The surface we are looking at lies on the PAZ domain of rice Protein argonaute 16. The binder, a nanobody, covers an exposed strand edge, the helix beside it and some neighbouring loops.

Here is the target: PVFDFLLTNQNVRDIRDIDWPRAKKMLKNLRVKAIHNNMEFKIIGLSDEPCSRQTFPMKVRNGSSEGETVEITVQEYFKSKQVDLTMPYLPCLDVGKPKRPNYVPIELCHMVS

And here is the starting nanobody: EVQLVESGGGVVQPGGSLRLSCAASGFTISSATMYWYRQAAGIERELIASITRGGSTTYVDSVKGRFTISRDNSENTMYLQMNSLRAEDTGLYYCATGLRESGIPLEVWGQGTLVTVSS

Co-folded model of the target and the binder:
């Protein structure tokens, strides 16, 4: 789990004691597997807001009609997939590309070697 | 273009069975997590089953043991086998998937297929 990696790396026992700027630098370019969909990603950063407030644009296409773009929080997105986040107040991992963020909650990710 | 089309809905008595289909076009069904949702009148859509790229399945408690999600990659089609149907299973059933198009998340829904469970 990414959380265990961070706690060990910063020699702290409580996630509330994590130095997030330092964590961002340490995590960049490491690889993770998201347990909800088993996809592997490379970390490019962290979200600017916690999962409870960080939004992203999402196209929604119903039937054959051209889609509508909505803004949805990371927490709301995962709740719609029956995943209730336990730590929505923490930042998300950004596993996307420059100018194309792809946010995944840290609690759903495990480190990959 | 990406499209999902549900079929197989109908009227069935309590205790009966139906098999819903979700035909996909414009992408390979095994490349994405696929979902079934349902919506009863007057309430929000509820996720009831999912199948991951690797084939792992998840169900909500209200359907566990009665519904089975599966896919046939050769026909690019996902299925929902519904057994032991109850009146509360009545609703509009949708399939859905999450993709990325030009780097932007894209959630694709079908138009829905109606299931009515009544005596």
């Amino acid at each position: 789990p990414v959380f265990d990696f961070l706690l060990t790396n910063q020699n702290v026992r409580d996630i509330r004691d994590i130095d997030w700027p330092r964590a961002k630098k340490m995590l960049k370019n490491l690889r993770v597997k998201a347990i909800h969909n088993n996809m592997e990603f490379k970390i490019i950063g962290l979200s600017d807001e916690p999962c409870s407030r960080q939004t992203f644009p999402m196209k929604v296409r119903n039937g054959s009609s051209e889609g509508e773009t909505v803004e949805i929080t990371v927490q709301e997105y995962f709740k719609s997939k029956q995943v209730d986040l336990t730590m929505p107040y923490l930042p998300c991992l950004d596993v996307g590309k420059p100018k194309r963020p792809n946010y995944v909650p840290i609690e759903l990710c495990h480190m990959v070697s | 273009e990406v499209q999902l089309v549900e079929s197989g809905g109908g009227v069935v008595q309590p205790g009966g069975s139906l098999r819903l289909s979700c035909a996909a076009s414009g992408f390979t069904i095994s490349s994405a997590t696929m979902y079934w949702y349902r919506q009863a009148a007057g309430i929000e859509r509820e996720l009831i089953a999912s199948i991951t790229r690797g084939g792992s399945t998840t169900y909500v408690d209200s359907v566990k043991g009665r519904f089975t999600i599966s896919r046939d990659n050769s026909e690019n089609t996902m299925y929902l086998q519904m057994n032991s149907l109850r009146a509360e299973d009545t609703g509009l059933y949708y399939c859905a998937t999450g993709l990325r198009e030009s780097g932007i998340p894209l959630e694709v829904w079908g138009q829905g297929t109606l299931v009515t469970v009544s005596s």

Every complex here is modelled, and every binding outcome is predicted from those models rather than measured. Numbering runs sequentially along each chain, without an antibody scheme.

At the outset, the binder's third variable loop, CDR3, pairs its backbone with target Lys59 and Arg61, while its framework rests against target Lys81. Each trial makes replacements in the working design, the best binder so far.

## Trial 1: CDR1 and CDR3

We begin with Thr33 to Ser, Pro105 to Trp and Leu106 to Ala. Thr33 grazes target Asn37, Pro105 rests on target Phe56 and Met58, and Leu106 lies against target Lys59 and Arg61. What these replacements do, basically, is sharply reduce predicted binding. The binder cannot be placed reliably, so the cause stays open.

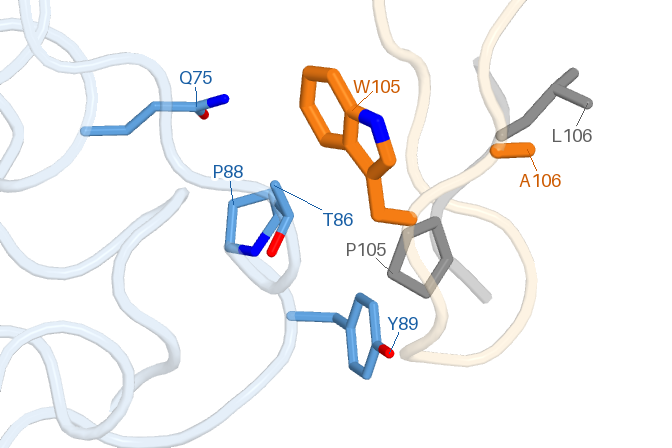
Pro105 to Trp and Leu106 to Ala with target Pro88 and Tyr89, old side chains gray, new ones orange and target residues blue. Each close-up shows one of several predicted models, with close polar atoms joined by dashes; the text counts only contacts that most of the models share.

## Trial 2: Two small residues

Next come Ala32 to Tyr and Gly98 to Asp, where neither original residue steadily touches the target. What this variant does to predicted binding is improve it slightly, and we keep both. Asp98 hydrogen-bonds to target Tyr77, nestles against it and forms a salt bridge with target Lys81. Tyr32 finds no steady partner, so the charge pairing is the likelier reason, though it is not tested alone.

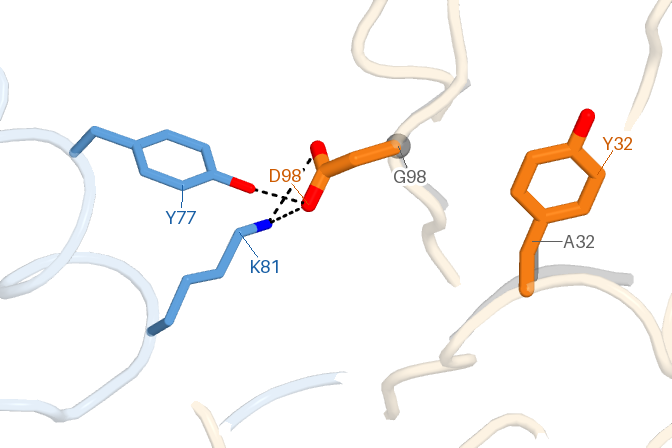
Gly98 to Asp and Ala32 to Tyr, with target Tyr77 and Lys81.

## Trial 3: Both arginines

Now take Arg53 to Leu, Arg100 to Val, Pro105 to Trp and Val108 to Glu. Arg53 skims target residues 37 to 39, and Val108 skims target Arg61. Binder Arg100 hydrogen-bonds to target Pro101's backbone, while Pro105 sits on the strand. The prediction: a far worse binder. With no trustworthy pose, we cannot single out a replacement.

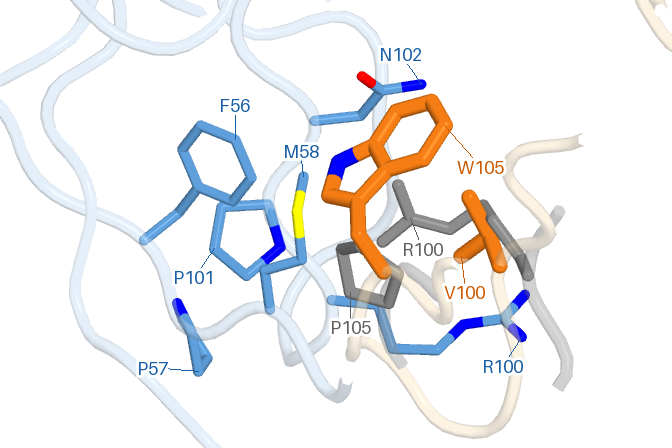
Pro105 to Trp and Arg100 to Val, with target Phe56, Met58 and Asn102.

## Trial 4: Rearranging charges

We try Arg53 to Ile, Asp98 to Phe, Ser102 to Lys and Gly103 to Asp. Asp98 holds target Tyr77 and Lys81; the others make only glancing contacts. Against the target, this makes for a much worse predicted binder. No dependable pose emerges, but phenylalanine cannot form a salt bridge, which may contribute.

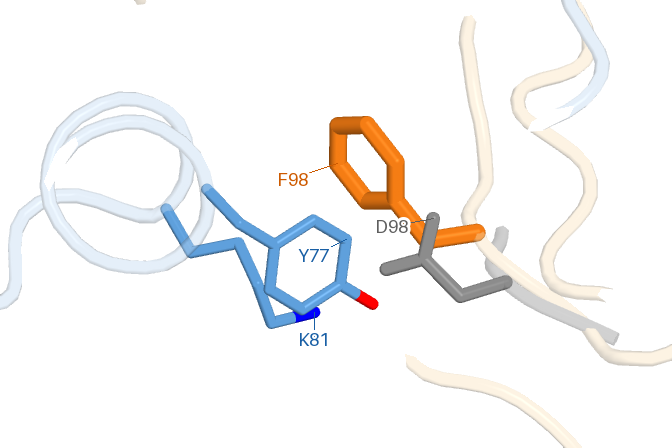
Asp98 to Phe, with target Tyr77 and Lys81.

## Trial 5: An amide and a ring

Here we have Thr52 to Asn and Arg100 to Phe, replacing residues that hydrogen-bond to target Asn38 and Pro101 respectively. The mutant is expected to bind about as well as the working design, which stays. Asn52 leans on target Asn37, and Phe100 brushes target Asn102. A new salt bridge from binder Glu1 to target Arg61 may offset the lost hydrogen bonds.

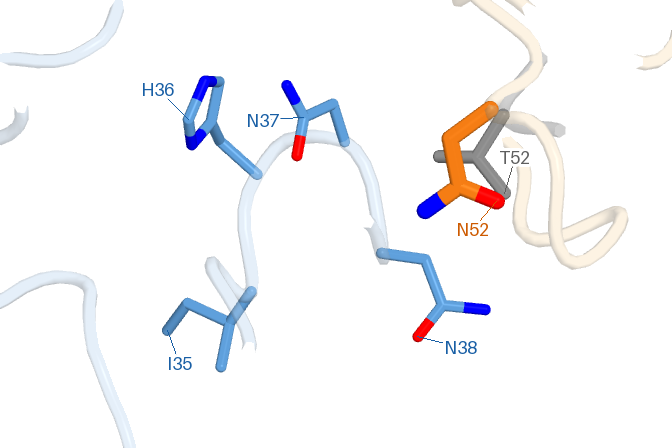
Thr52 to Asn, with target Asn37 and Asn38.

## Trial 6: Within CDR3

Consider Ser102 to Lys and Pro105 to Leu. The serine just reaches target Arg100, and the proline covers target Phe56 and Met58. What the pair does, basically, is cut predicted binding heavily. The pose is too uncertain to tell us why.

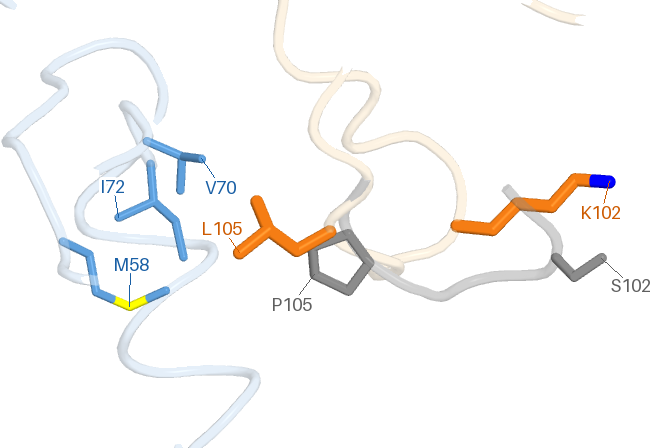
Pro105 to Leu and Ser102 to Lys, with target Met58, Val70 and Ile72.

## Trial 7: A longer acid

This trial combines Thr52 to Asn, Arg53 to Thr, Asp98 to Glu and Pro105 to Trp. The first two sit by target Asn38, Asp98 on the helix and Pro105 on the strand. What the variant does to predicted binding is reduce it. Glu98 keeps the salt bridge and Trp105 the strand contacts, but binder Tyr35 and Leu47 no longer press against target Lys81. Perhaps the larger side chains shift the framework.

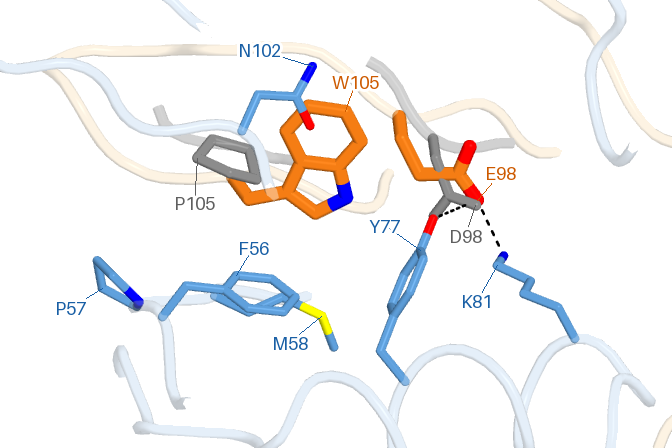
Pro105 to Trp and Asp98 to Glu, with target Phe56, Met58, Tyr77 and Lys81.

## Trial 8: Shorter side chains

Next are Arg100 to Pro and Leu106 to Ala. The arginine meets target Pro101 and Asn102, the leucine target Lys59 and Arg61. The computed result: a worse binder. Proline may constrain the loop awkwardly, but there is no reliable pose to check.

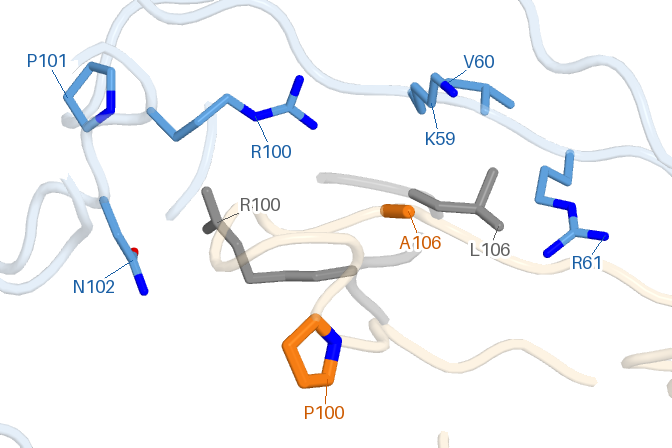
Leu106 to Ala and Arg100 to Pro, with target Lys59, Arg61 and Asn102.

## Trial 9: Two tyrosines

Now we make Thr33 to Tyr, Arg100 to Tyr, Pro105 to Leu and Leu106 to Ala. Thr33 grazes target His36 and Asn37, binder Arg100 touches target Asn102, and the other two line the strand. Together they make for a far worse predicted binder. Its placement is uncertain, so contacts offer no explanation.

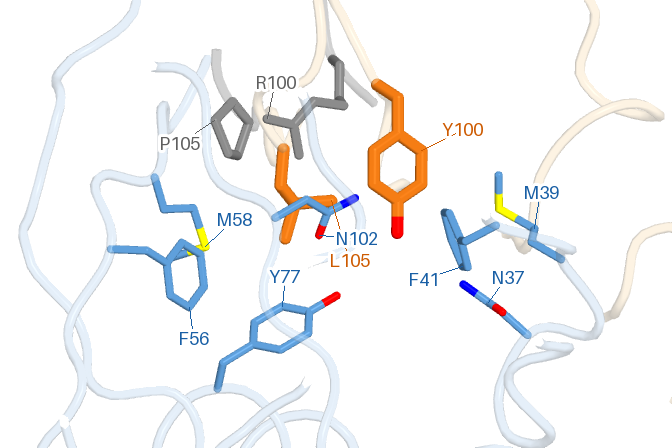
Pro105 to Leu and Arg100 to Tyr, with target Phe56, Tyr77 and Asn102.

## Trial 10: Around the helix lysine

Take Tyr35 to Trp and Glu107 to Tyr. Tyr35 rests on target Lys81, and Glu107 forms a salt bridge with it while pairing with the strand backbone. This mutant is expected to bind far less avidly than the working design. No convincing pose appears; losing the acid and crowding the lysine are both plausible causes.

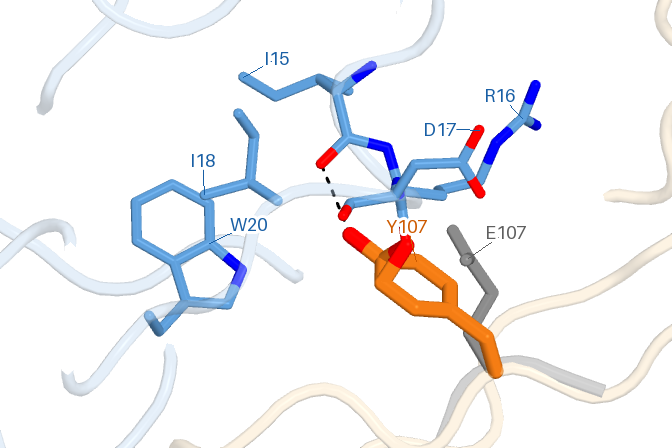
Glu107 to Tyr, with target Arg16 and Trp20.

## Trial 11: CDR2 and CDR3

We try Gly54 to Gln, Ser56 to Ala, Glu101 to Tyr and Pro105 to Ile. The first two brush target Asn38, Glu101 pairs with target Arg61, and Pro105 covers target Phe56 and Met58. What this set does, basically, is reduce predicted binding. Ile105 additionally reaches target Tyr77, but Tyr101 only grazes target Glu66. Its lost salt bridge may outweigh the extra packing.

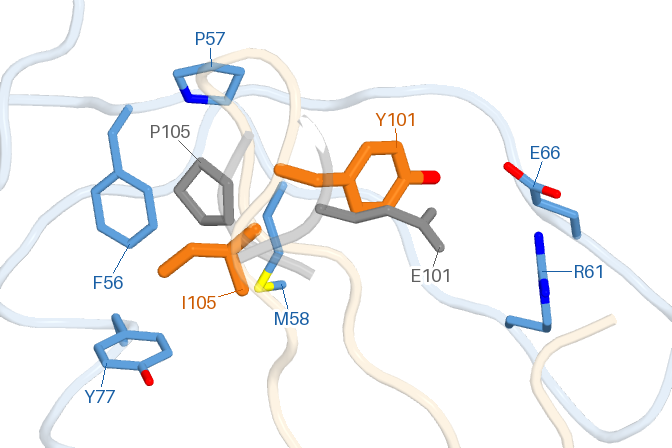
Pro105 to Ile and Glu101 to Tyr, with target Phe56, Arg61, Glu66 and Tyr77.

## Trial 12: Familiar replacements together

Thr52 to Asn and Arg100 to Phe return, alongside Ser102 to Lys and Leu106 to Ala. On the target, the old residues meet Asn38, the loop from Arg100 to Asn102, and Lys59 and Arg61. What this variant does to predicted binding is improve it, and all four go forward.

Asn52 rests on target Asn37 and Phe100 on target Asn102, while Lys102 has no steady partner and Ala106 hardly reaches target Lys59. Comparison with trial 5 points to Lys102, Ala106 or both, yet their contacts do not explain the gain. The loop may simply sit differently.

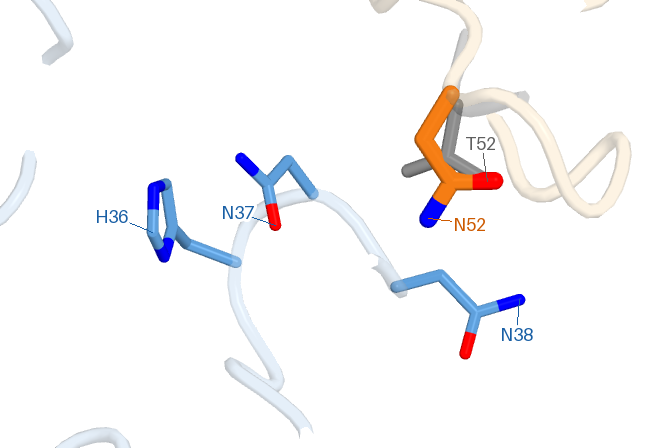
Thr52 to Asn, with target His36, Asn37 and Asn38.

## Trial 13: CDR1 and the proline

Now come Thr28 to Ala, Ser31 to Thr and Pro105 to Leu. Thr28 has no steady contact, Ser31 skims target Met39, and Pro105 lies on target Phe56. The prediction: a better binder, so we keep all three.

Leu105 retains the backbone bond to target Lys59 and spans target Phe56 and Tyr77, aromatic rings that suit a hydrophobic side chain. Binder Ile104 also gains target Met58. This packing probably helps, but leucine appeared in the poor variants of trials 6 and 9, so any benefit seems to depend on its surroundings.

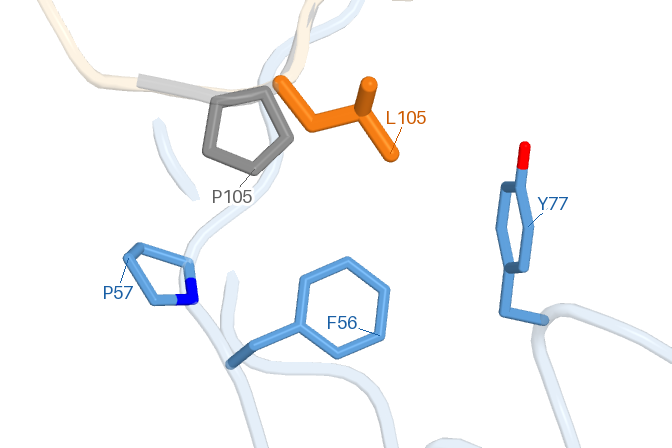
Pro105 to Leu, with target Phe56, Pro57 and Tyr77.

## Trial 14: Across two loops

We make Thr31 to Leu, Thr33 to His, Asp98 to Ser and Phe100 to Tyr. The threonines graze target Met39 and Asn37, Asp98 holds the helix, and Phe100 lies against target Arg100 and Asn102. Against the target, this makes for a much worse predicted binder. The pose is unresolved, though losing the acid is a reasonable suspect.

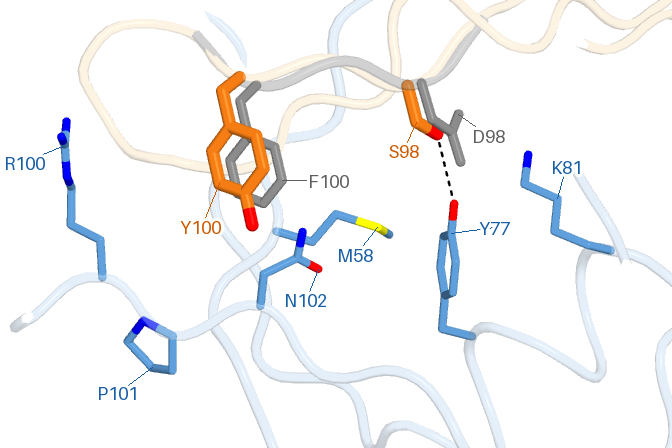
Asp98 to Ser and Phe100 to Tyr, with target Tyr77, Lys81 and Asn102.

## Trial 15: Along the strand

Consider Ile104 to Asn and Glu107 to Ile. Ile104 touches target Met58 and Lys59, and Glu107 engages both the strand and target Lys81. The mutant is expected to bind far less avidly than the working design. Without a credible pose, we can only suspect lost hydrophobic packing and charge pairing.

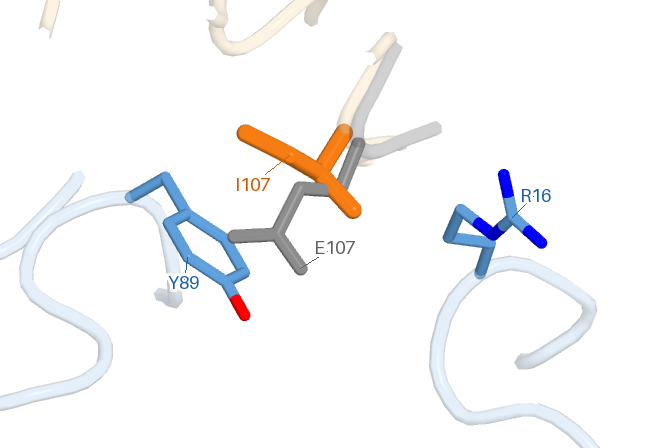
Glu107 to Ile, with target Arg16 and Tyr89.

## Trial 16: A proline in CDR1

Here are Thr31 to Asp, Thr33 to Pro and Asp98 to Ser. Again, the threonines skim target Met39 and Asn37, and Asp98 holds target Tyr77 and Lys81. What these do, basically, is greatly reduce predicted binding. Pro33 settles against target Asn37, and Ser98 keeps the hydrogen bond to target Tyr77. But the salt bridge goes, as does some packing on target Met58 and Val60, and either loss could matter.

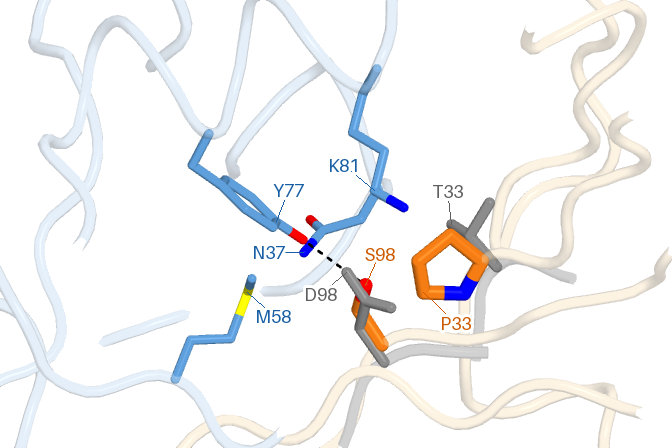
Asp98 to Ser and Thr33 to Pro, with target Asn37, Tyr77 and Lys81.

## Trial 17: Hydroxyl groups

We try Ala28 to Thr, Ser56 to Thr, Asp98 to Ser and Phe100 to Tyr. The first two lack steady contacts; Asp98 meets the helix, and Phe100 target Arg100 and Asn102. What this variant does to predicted binding is reduce it sharply. Tyr100 adds a hydrogen bond to target Pro101's backbone, and Ser98 retains target Tyr77. Target Lys81, however, loses both that position's salt bridge and its contact with binder Leu47, which likely costs more.

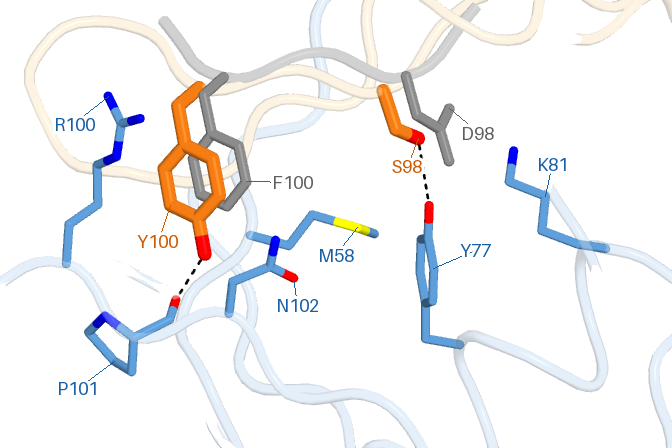
Phe100 to Tyr and Asp98 to Ser, with target Tyr77, Lys81 and Pro101.

## What this target wants

The best design comes from trial 13: EVQLVESGGGVVQPGGSLRLSCAASGFAISTYTMYWYRQAAGIERELIASINRGGSTTYVDSVKGRFTISRDNSENTMYLQMNSLRAEDTGLYYCATDLFEKGILAEVWGQGTLVTVSS

It carries Ala28, Thr31, Tyr32, Asn52, Asp98, Phe100, Lys102, Leu105 and Ala106. It is predicted to bind far better than the start, with moderate confidence in the interface.

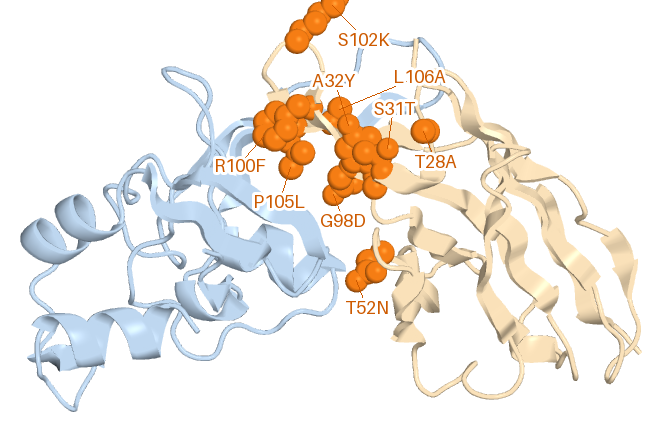
The final complex, with the target pale blue, the binder pale orange and side chains that differ from the start as orange spheres.

So what do the predictions favor? They favor backbone pairing from binder positions 105, 107 and 109 to target Lys59 and Arg61. They favor acids facing positive charges: binder Asp98 and Glu107 at target Lys81, and binder Glu101 at target Arg61. Framework Tyr35, Tyr37 and Leu47 complete the setting around that helix lysine.

Hydrophobic side chains suit the rest, with binder Ile104 on target Met58, Phe100 on target Arg100 and Asn102, and, in this loop context, Leu105 on target Phe56 and Tyr77.

The predictions argue against removing those acids or putting tryptophan at binder position 105. Every such variant fares worse, although each carries other replacements too, so judge a side chain together with its neighbours.